The target is dihydrofolate reductase, the enzyme that reduces dihydrofolate to tetrahydrofolate. The site is a cleft with β-strands along its floor and loops and short helical stretches around its rim, presenting a mix of hydrophobic side chains, exposed backbone and acidic residues.

The target sequence is: MIASVFVGTSLDGFIARADDSFDFLPEGGGEPHGYDEFMASVGALVIGRRTFDVVLGFAVWPFGGKPVIVLTTRPMPSVPAGAVVERMSGEPREVVAALSARGIGHIYVDGGATVQSFLRAGCIHRIIVTRAPVLIGQGIPLFGPLASDIVLRHIGTRHFQSGLVQSEYHVVGASEPGRDIEPLWLS

The starting design, a 63-residue minibinder, is: MSDEDFNQAFIDLAKGWALKNGGTEVEILKIDRKENELYFRFRGKKYVLSRFMSIVKVKEVKE

The binder reaches into the cleft with its third and fourth strands and the loop between them, while its first helix lies along the rim. All structures and outcomes here are computed predictions, not measurements. Each design is made from, and compared with, the best one so far, called the reference.

The first design carries K20I+F52L. In the starting binder, Lys20 on the first helix hydrogen-bonds to the backbone of target Phe58, and Phe52 on the third strand rests against target Leu25, Pro26, His33 and Leu164. The pair is predicted to diminish binding sharply. The binder can no longer be placed reliably on the target, so there are no new contacts to inspect, and either mutation could be responsible.

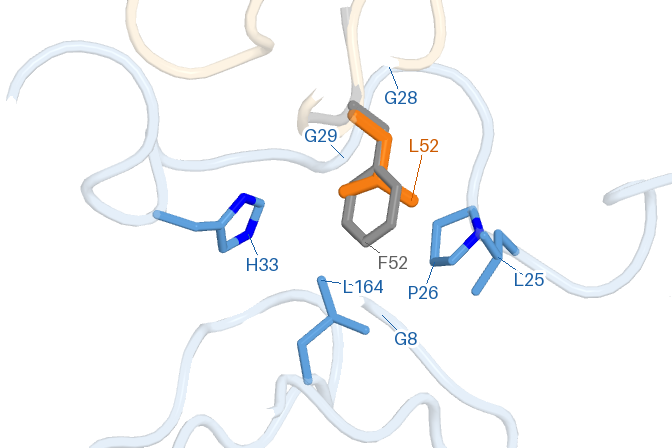
F52L is shown near target Leu25, Pro26, His33 and Leu164, with the old side chain in gray, the new one in orange and target residues in blue. Throughout, dashed lines are the polar contacts of just the one model drawn; some don't hold up in repeat predictions, and the text doesn't count them.

E37Q+F52S exchanges the same ring for serine and alters binder Glu37, a second-strand residue that only grazes target Gly29. This design is expected to be a much weaker binder, and its position on the target is uncertain. Suspicion falls on the loss of binder Phe52, which both designs share, though neither isolates it.

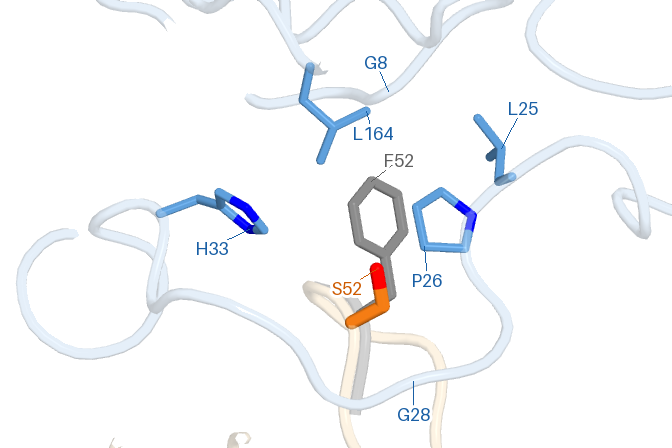
F52S is shown with target Leu25, Pro26, His33 and Leu164.

F52D alone puts an acid where the ring meets those largely nonpolar target residues. It is predicted to bind far worse, with no dependable bound arrangement. Aspartate probably fills too little of the pocket and brings a charge that is costly to remove from water.

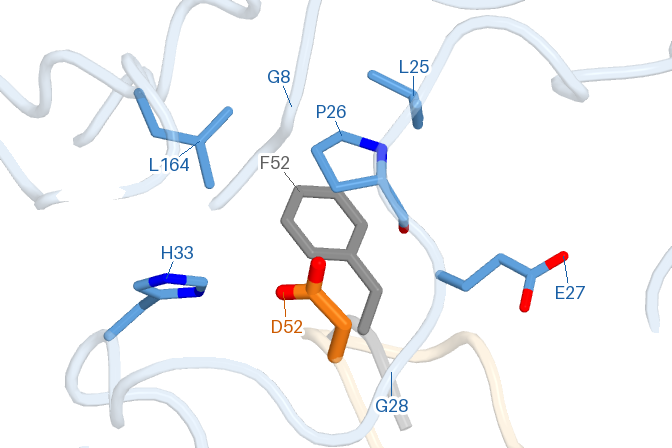
F52D is shown among target Leu25, Pro26, Glu27, His33 and Leu164.

L13A+R51V changes two other binder positions. Leu13 on the first helix leans on target Val60 and Pro62, and Arg51 on the third strand forms a salt bridge with target Asp36. The result is expected to be a far weaker binder. No convincing complex emerges, which could reflect lost hydrophobic contact, the lost charge pair or both.

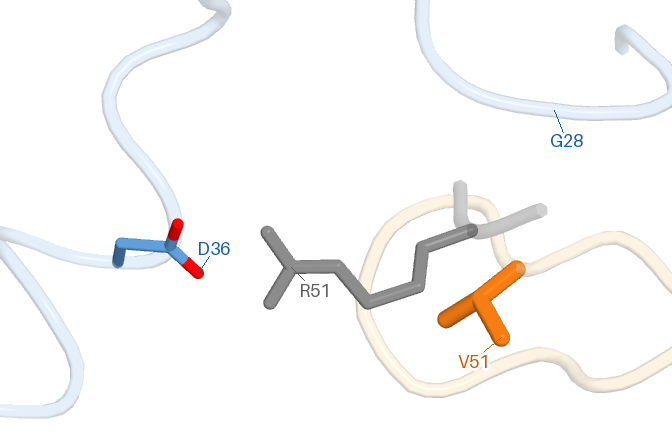
R51V is shown with target Gly28 and Asp36.

F52H places a smaller, more polar ring in the pocket lined by target Leu25, Pro26, His33 and Leu164. Predicted binding is about unchanged, and the starting design remains the reference. The histidine keeps only Leu25 of those partners but hydrogen-bonds to the backbone of target Gly29. Elsewhere, the binder gains contacts with target Ala59 and loses some with Gly30 and Glu27. A flat ring seems to suit this pocket, with the new bond perhaps offsetting reduced packing.

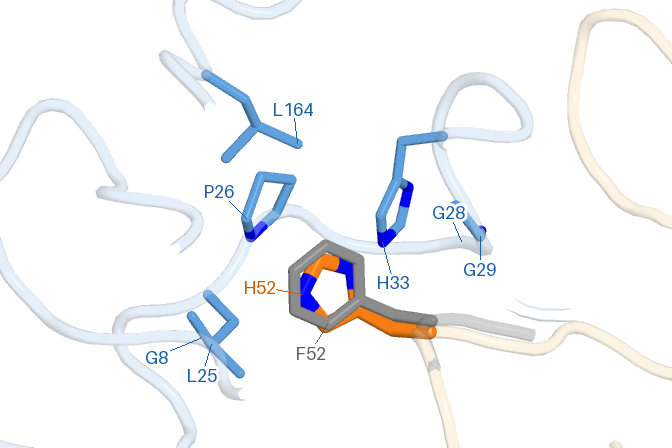
F52H is shown with target Leu25, Pro26, Gly29 and His33.

M53Q alters the binder's loop in the cleft, where Met53 lies against target Phe6, Val7, Gly8, Tyr35 and Thr130. The mutation is predicted to boost binding, and this design becomes the reference. Gln53 still touches target Phe6, Val7 and Tyr35, and it hydrogen-bonds to His33 and the backbone of Gly8. Binder Asn36 also takes over from Glu35 in bonding to the backbone of target Gly30. Glutamine has roughly methionine's reach, so it probably fills the same space while satisfying polar groups that methionine leaves unpaired.

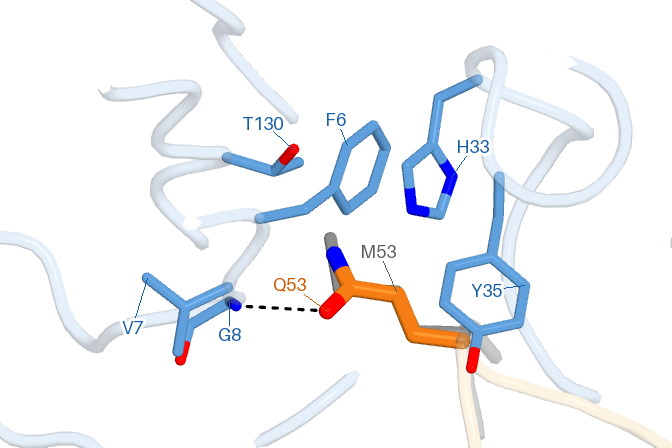
M53Q is shown with target Phe6, Val7, Gly8, His33 and Tyr35.

A9I+L19E modifies the binder's first helix, where Ala9 just brushes target Asp36 and Leu19 has no lasting contact with the target. The design is expected to be a stronger binder, and both mutations are carried forward. Ile9 now sits against target Asp36, while Glu19 stays out of the interface. The added bulk at the rim is a plausible cause, but the two mutations are not tested separately.

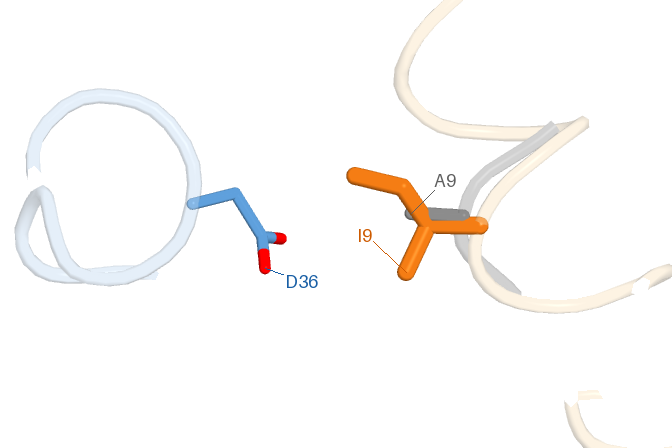
A9I is shown beside target Asp36.

Q53G removes the binder side chain that bonds to target Gly8 and His33. It is predicted to diminish binding greatly. Glycine makes only a glancing contact with target Tyr35, and several rim contacts disappear, although binder Ser50 gains a bond to the backbone of target Glu27. The likely cost is an unfilled cleft floor, stripped of both packing and hydrogen bonds.

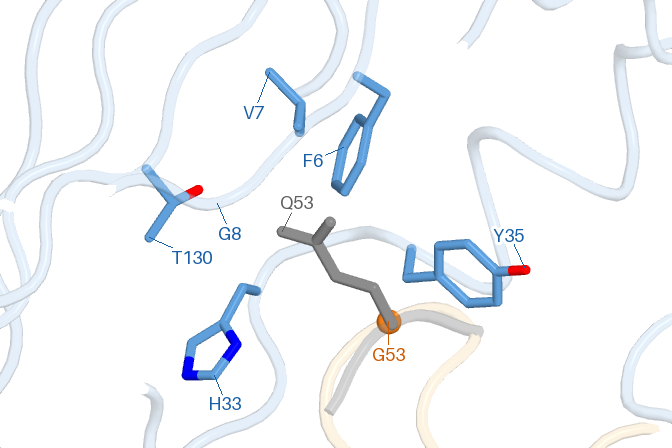
Q53G is shown with target Phe6, Val7, Gly8, His33 and Tyr35.

Next comes L13M+F52Y+V58F. In the reference, binder Leu13 touches target Val60, binder Phe52 occupies its pocket, and binder Val58 on the fourth strand meets target Ala59. The design is predicted to bind much worse. Met13 adds target Pro62 and the new phenylalanine adds target Val60, but Tyr52 loses target Pro26. Binder Ile55 also parts from target Phe58, and binder Val56 loses its backbone bond to target Ala59. The larger side chains may push the fourth strand out of place, though no single one can be blamed.

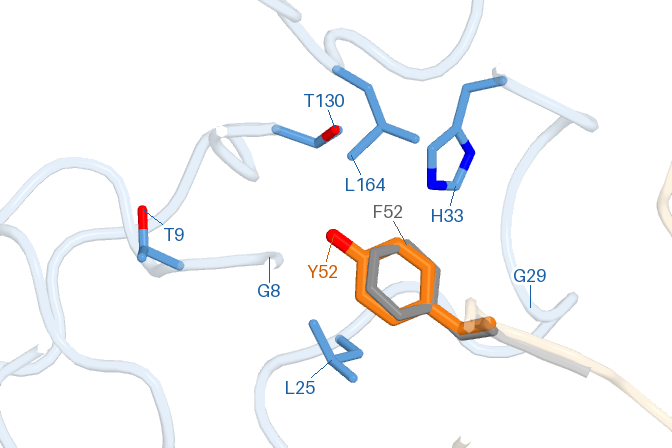
F52Y is shown with target Gly8, Leu25, Gly29, His33 and Leu164.

E37R+S54Y reverses the charge of binder Glu37, now next to target Gly28, and enlarges binder Ser54, a loop residue touching target Pro62 and Phe63. Binding is predicted to stay about the same, so the reference is kept. Arg37 still meets target Gly28, while Tyr54 additionally reaches target Val55, Phe58 and Tyr108 and hydrogen-bonds to Asp110. The backbone bond to target Ala59 is lost, but the contacts do not clearly explain why the extra packing brings no gain.

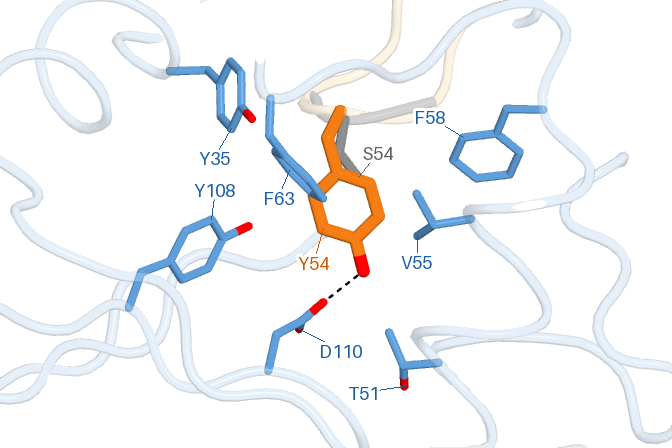
S54Y is shown with target Val55, Phe58, Phe63, Tyr108 and Asp110.

F6N+Q53M+K59T restores methionine in place of the hydrogen-bonding Gln53. It also replaces binder Phe6, which rests on target Pro32 from the first helix, and binder Lys59, which pairs with target Glu27 from the fourth strand. This is expected to be a weaker binder. Met53 recovers its original contacts, Asn6 only skims target Asp36, and Thr59 has no stable partner. The lost hydrogen bonds, ring packing and salt bridge may each contribute.

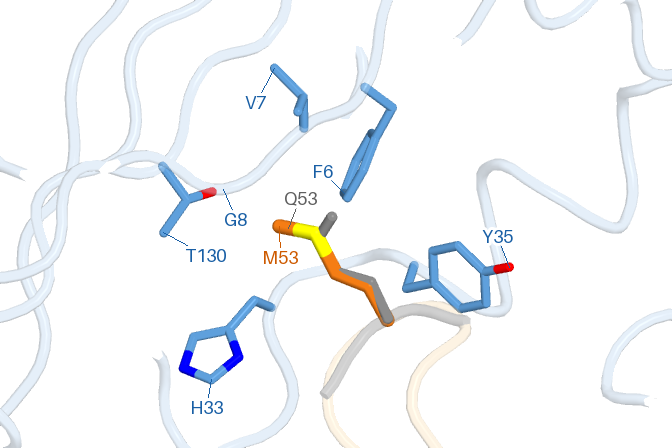
Q53M is shown with target Phe6, Val7, Gly8, His33, Tyr35 and Thr130.

W17V+R51L+Q53Y changes binder Trp17, which lies over target Ala59 from the first helix, along with Arg51, the partner of target Asp36, and Gln53 on the cleft floor. Together they are predicted to diminish binding severely, leaving no trustworthy model of the complex. Tyrosine may be too bulky for the floor, but losing the tryptophan or the salt bridge could matter as much.

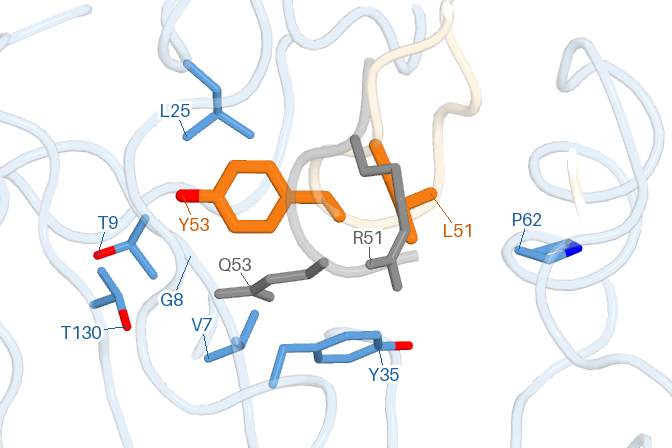
Q53Y and R51L are laid onto the reference's pose, with target Val7, Gly8, Leu25, Tyr35 and Thr130.

I11T+W17Y+Q53G alters binder Ile11, a helix residue with no steady partner, shrinks the ring over target Ala59, and removes the glutamine that bonds to target Gly8 and His33. The design is predicted to bind worse. Thr11 remains uninvolved, Tyr17 keeps the contact with target Ala59, and Gly53 hardly reaches target His33 and Tyr35. The missing glutamine is the likely cause. The drop is smaller than with Q53G alone, so the helix mutations may compensate in part.

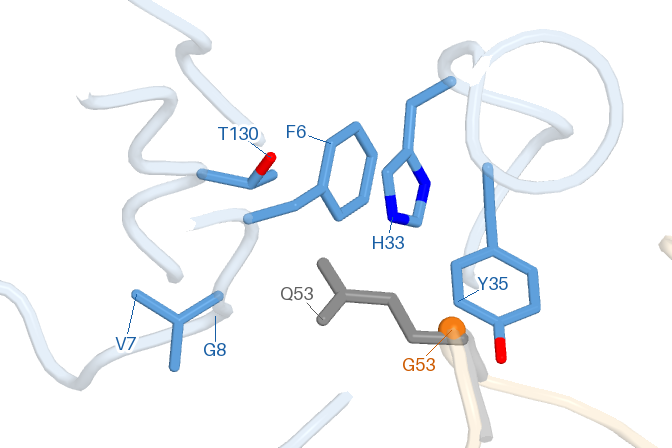
Q53G is shown near target Gly8, His33, Tyr35 and Thr130.

F52A+K57R trims the binder's ring in the pocket by target Leu25 and His33 to a methyl group, and replaces Lys57, a fourth-strand residue in faint contact with target Ala59. It is expected to be a much weaker binder. Ala52 only grazes target Pro26, Glu27 and Gly28, while Arg57 lies along target Glu27 and bonds to its backbone. That gain at the rim apparently cannot make up for an emptied pocket.

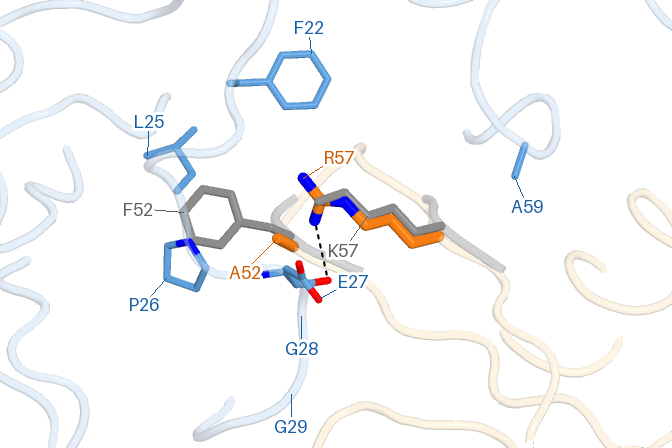
F52A and K57R are shown with target Leu25, Pro26, Glu27, Gly28 and Ala59.

L13I+V58E changes binder Leu13 and Val58, which cover target Val60 and Ala59 respectively. The design is predicted to bind far worse, and no reliable placement is found. Glutamate may sit poorly against this nonpolar patch, and β-branched isoleucine may fit the helix less well than leucine, but their effects cannot be separated.

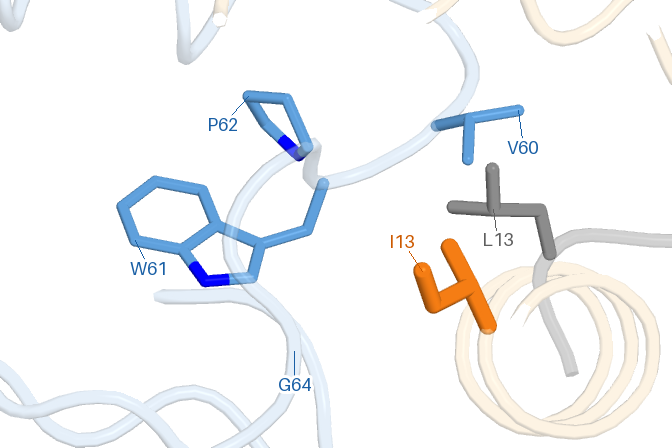
L13I is shown with target Val60, Trp61, Pro62 and Gly64.

F10R+W17Y+V56P involves the binder's first helix and fourth strand. Phe10 has no regular contact, Trp17 covers target Ala59, and Val56 touches target Val60 while bonding to the backbone of target Ala59. The combination is predicted to boost binding and becomes the reference. Arg10 forms a salt bridge with target Asp36, Tyr17 stays on target Ala59, and Pro56 fits against target Phe58 and Val60, giving up the backbone bond. Binder Lys20 also shifts a hydrogen bond from target Ala59 to Leu56. The new charge pair and the proline's packing are plausible contributors, though neither is isolated.

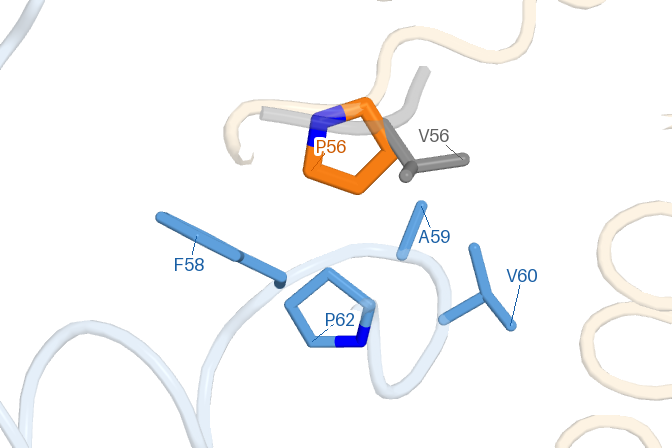
V56P is shown with target Phe58, Ala59, Val60 and Pro62.

T24E+K30E puts acids at binder Thr24, in a loop, and Lys30, on the first strand, neither of which has a persistent target contact. Predicted binding is essentially unchanged, and the reference stays. Neither glutamate engages the target, which probably explains the lack of effect.

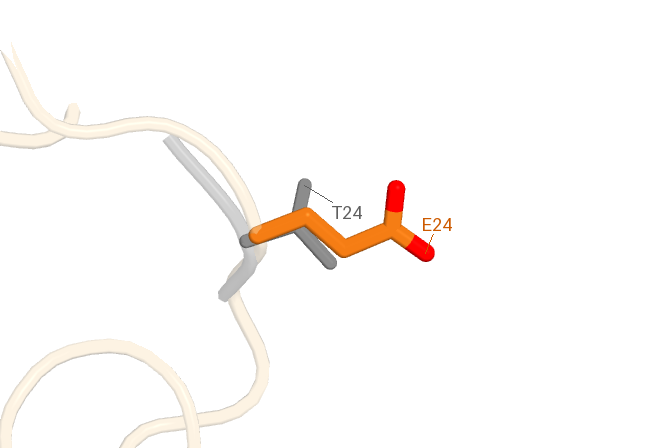
T24E is shown with no target residue close enough to be drawn.

The best design overall is the one produced by F10R+W17Y+V56P, which also inherits M53Q and A9I+L19E. It is predicted to bind far better than the starting design, and its interface is modelled with confidence.

Its sequence is: MSDEDFNQIRIDLAKGYAEKNGGTEVEILKIDRKENELYFRFRGKKYVLSRFQSIPKVKEVKE

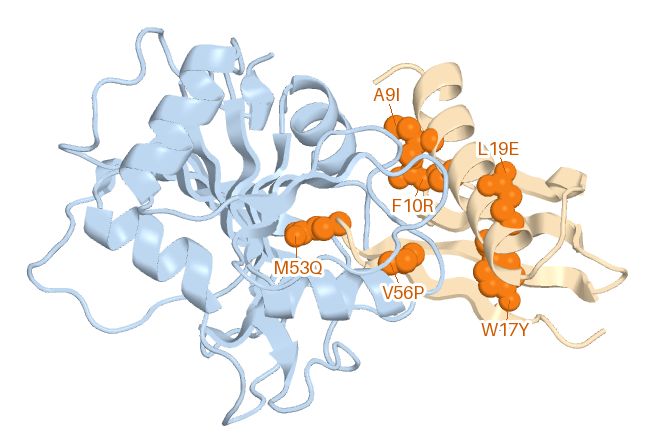
The final complex is shown with the target in pale blue, the binder in pale orange and the side chains that differ from the start as orange spheres.

For this target, the predictions favor a binder that fills the cleft at positions 52 and 53. Position 52 suits a flat ring against target Leu25, Pro26, His33 and Leu164, with phenylalanine retained and histidine about as good where tested. Position 53 does best with glutamine, which reaches the floor and hydrogen-bonds to target Gly8 and His33.

Around the rim, where the evidence comes from combined mutations, they favor positive charges facing the target's acids: binder Arg10 and Arg51 toward target Asp36, and binder Lys59 toward target Glu27. They also favor nonpolar or aromatic side chains at binder positions 13, 17, 55, 56 and 58 to cover target Phe58, Ala59 and Val60, and at 6 and 9 beside target Pro32 and Asp36. The clearest things to avoid are aspartate at 52 and glycine at 53. Designs that put leucine, serine, alanine or tyrosine at 52, remove Arg51, or place a charged or bulky residue at binder position 58 are also predicted to bind much worse, though always alongside other mutations.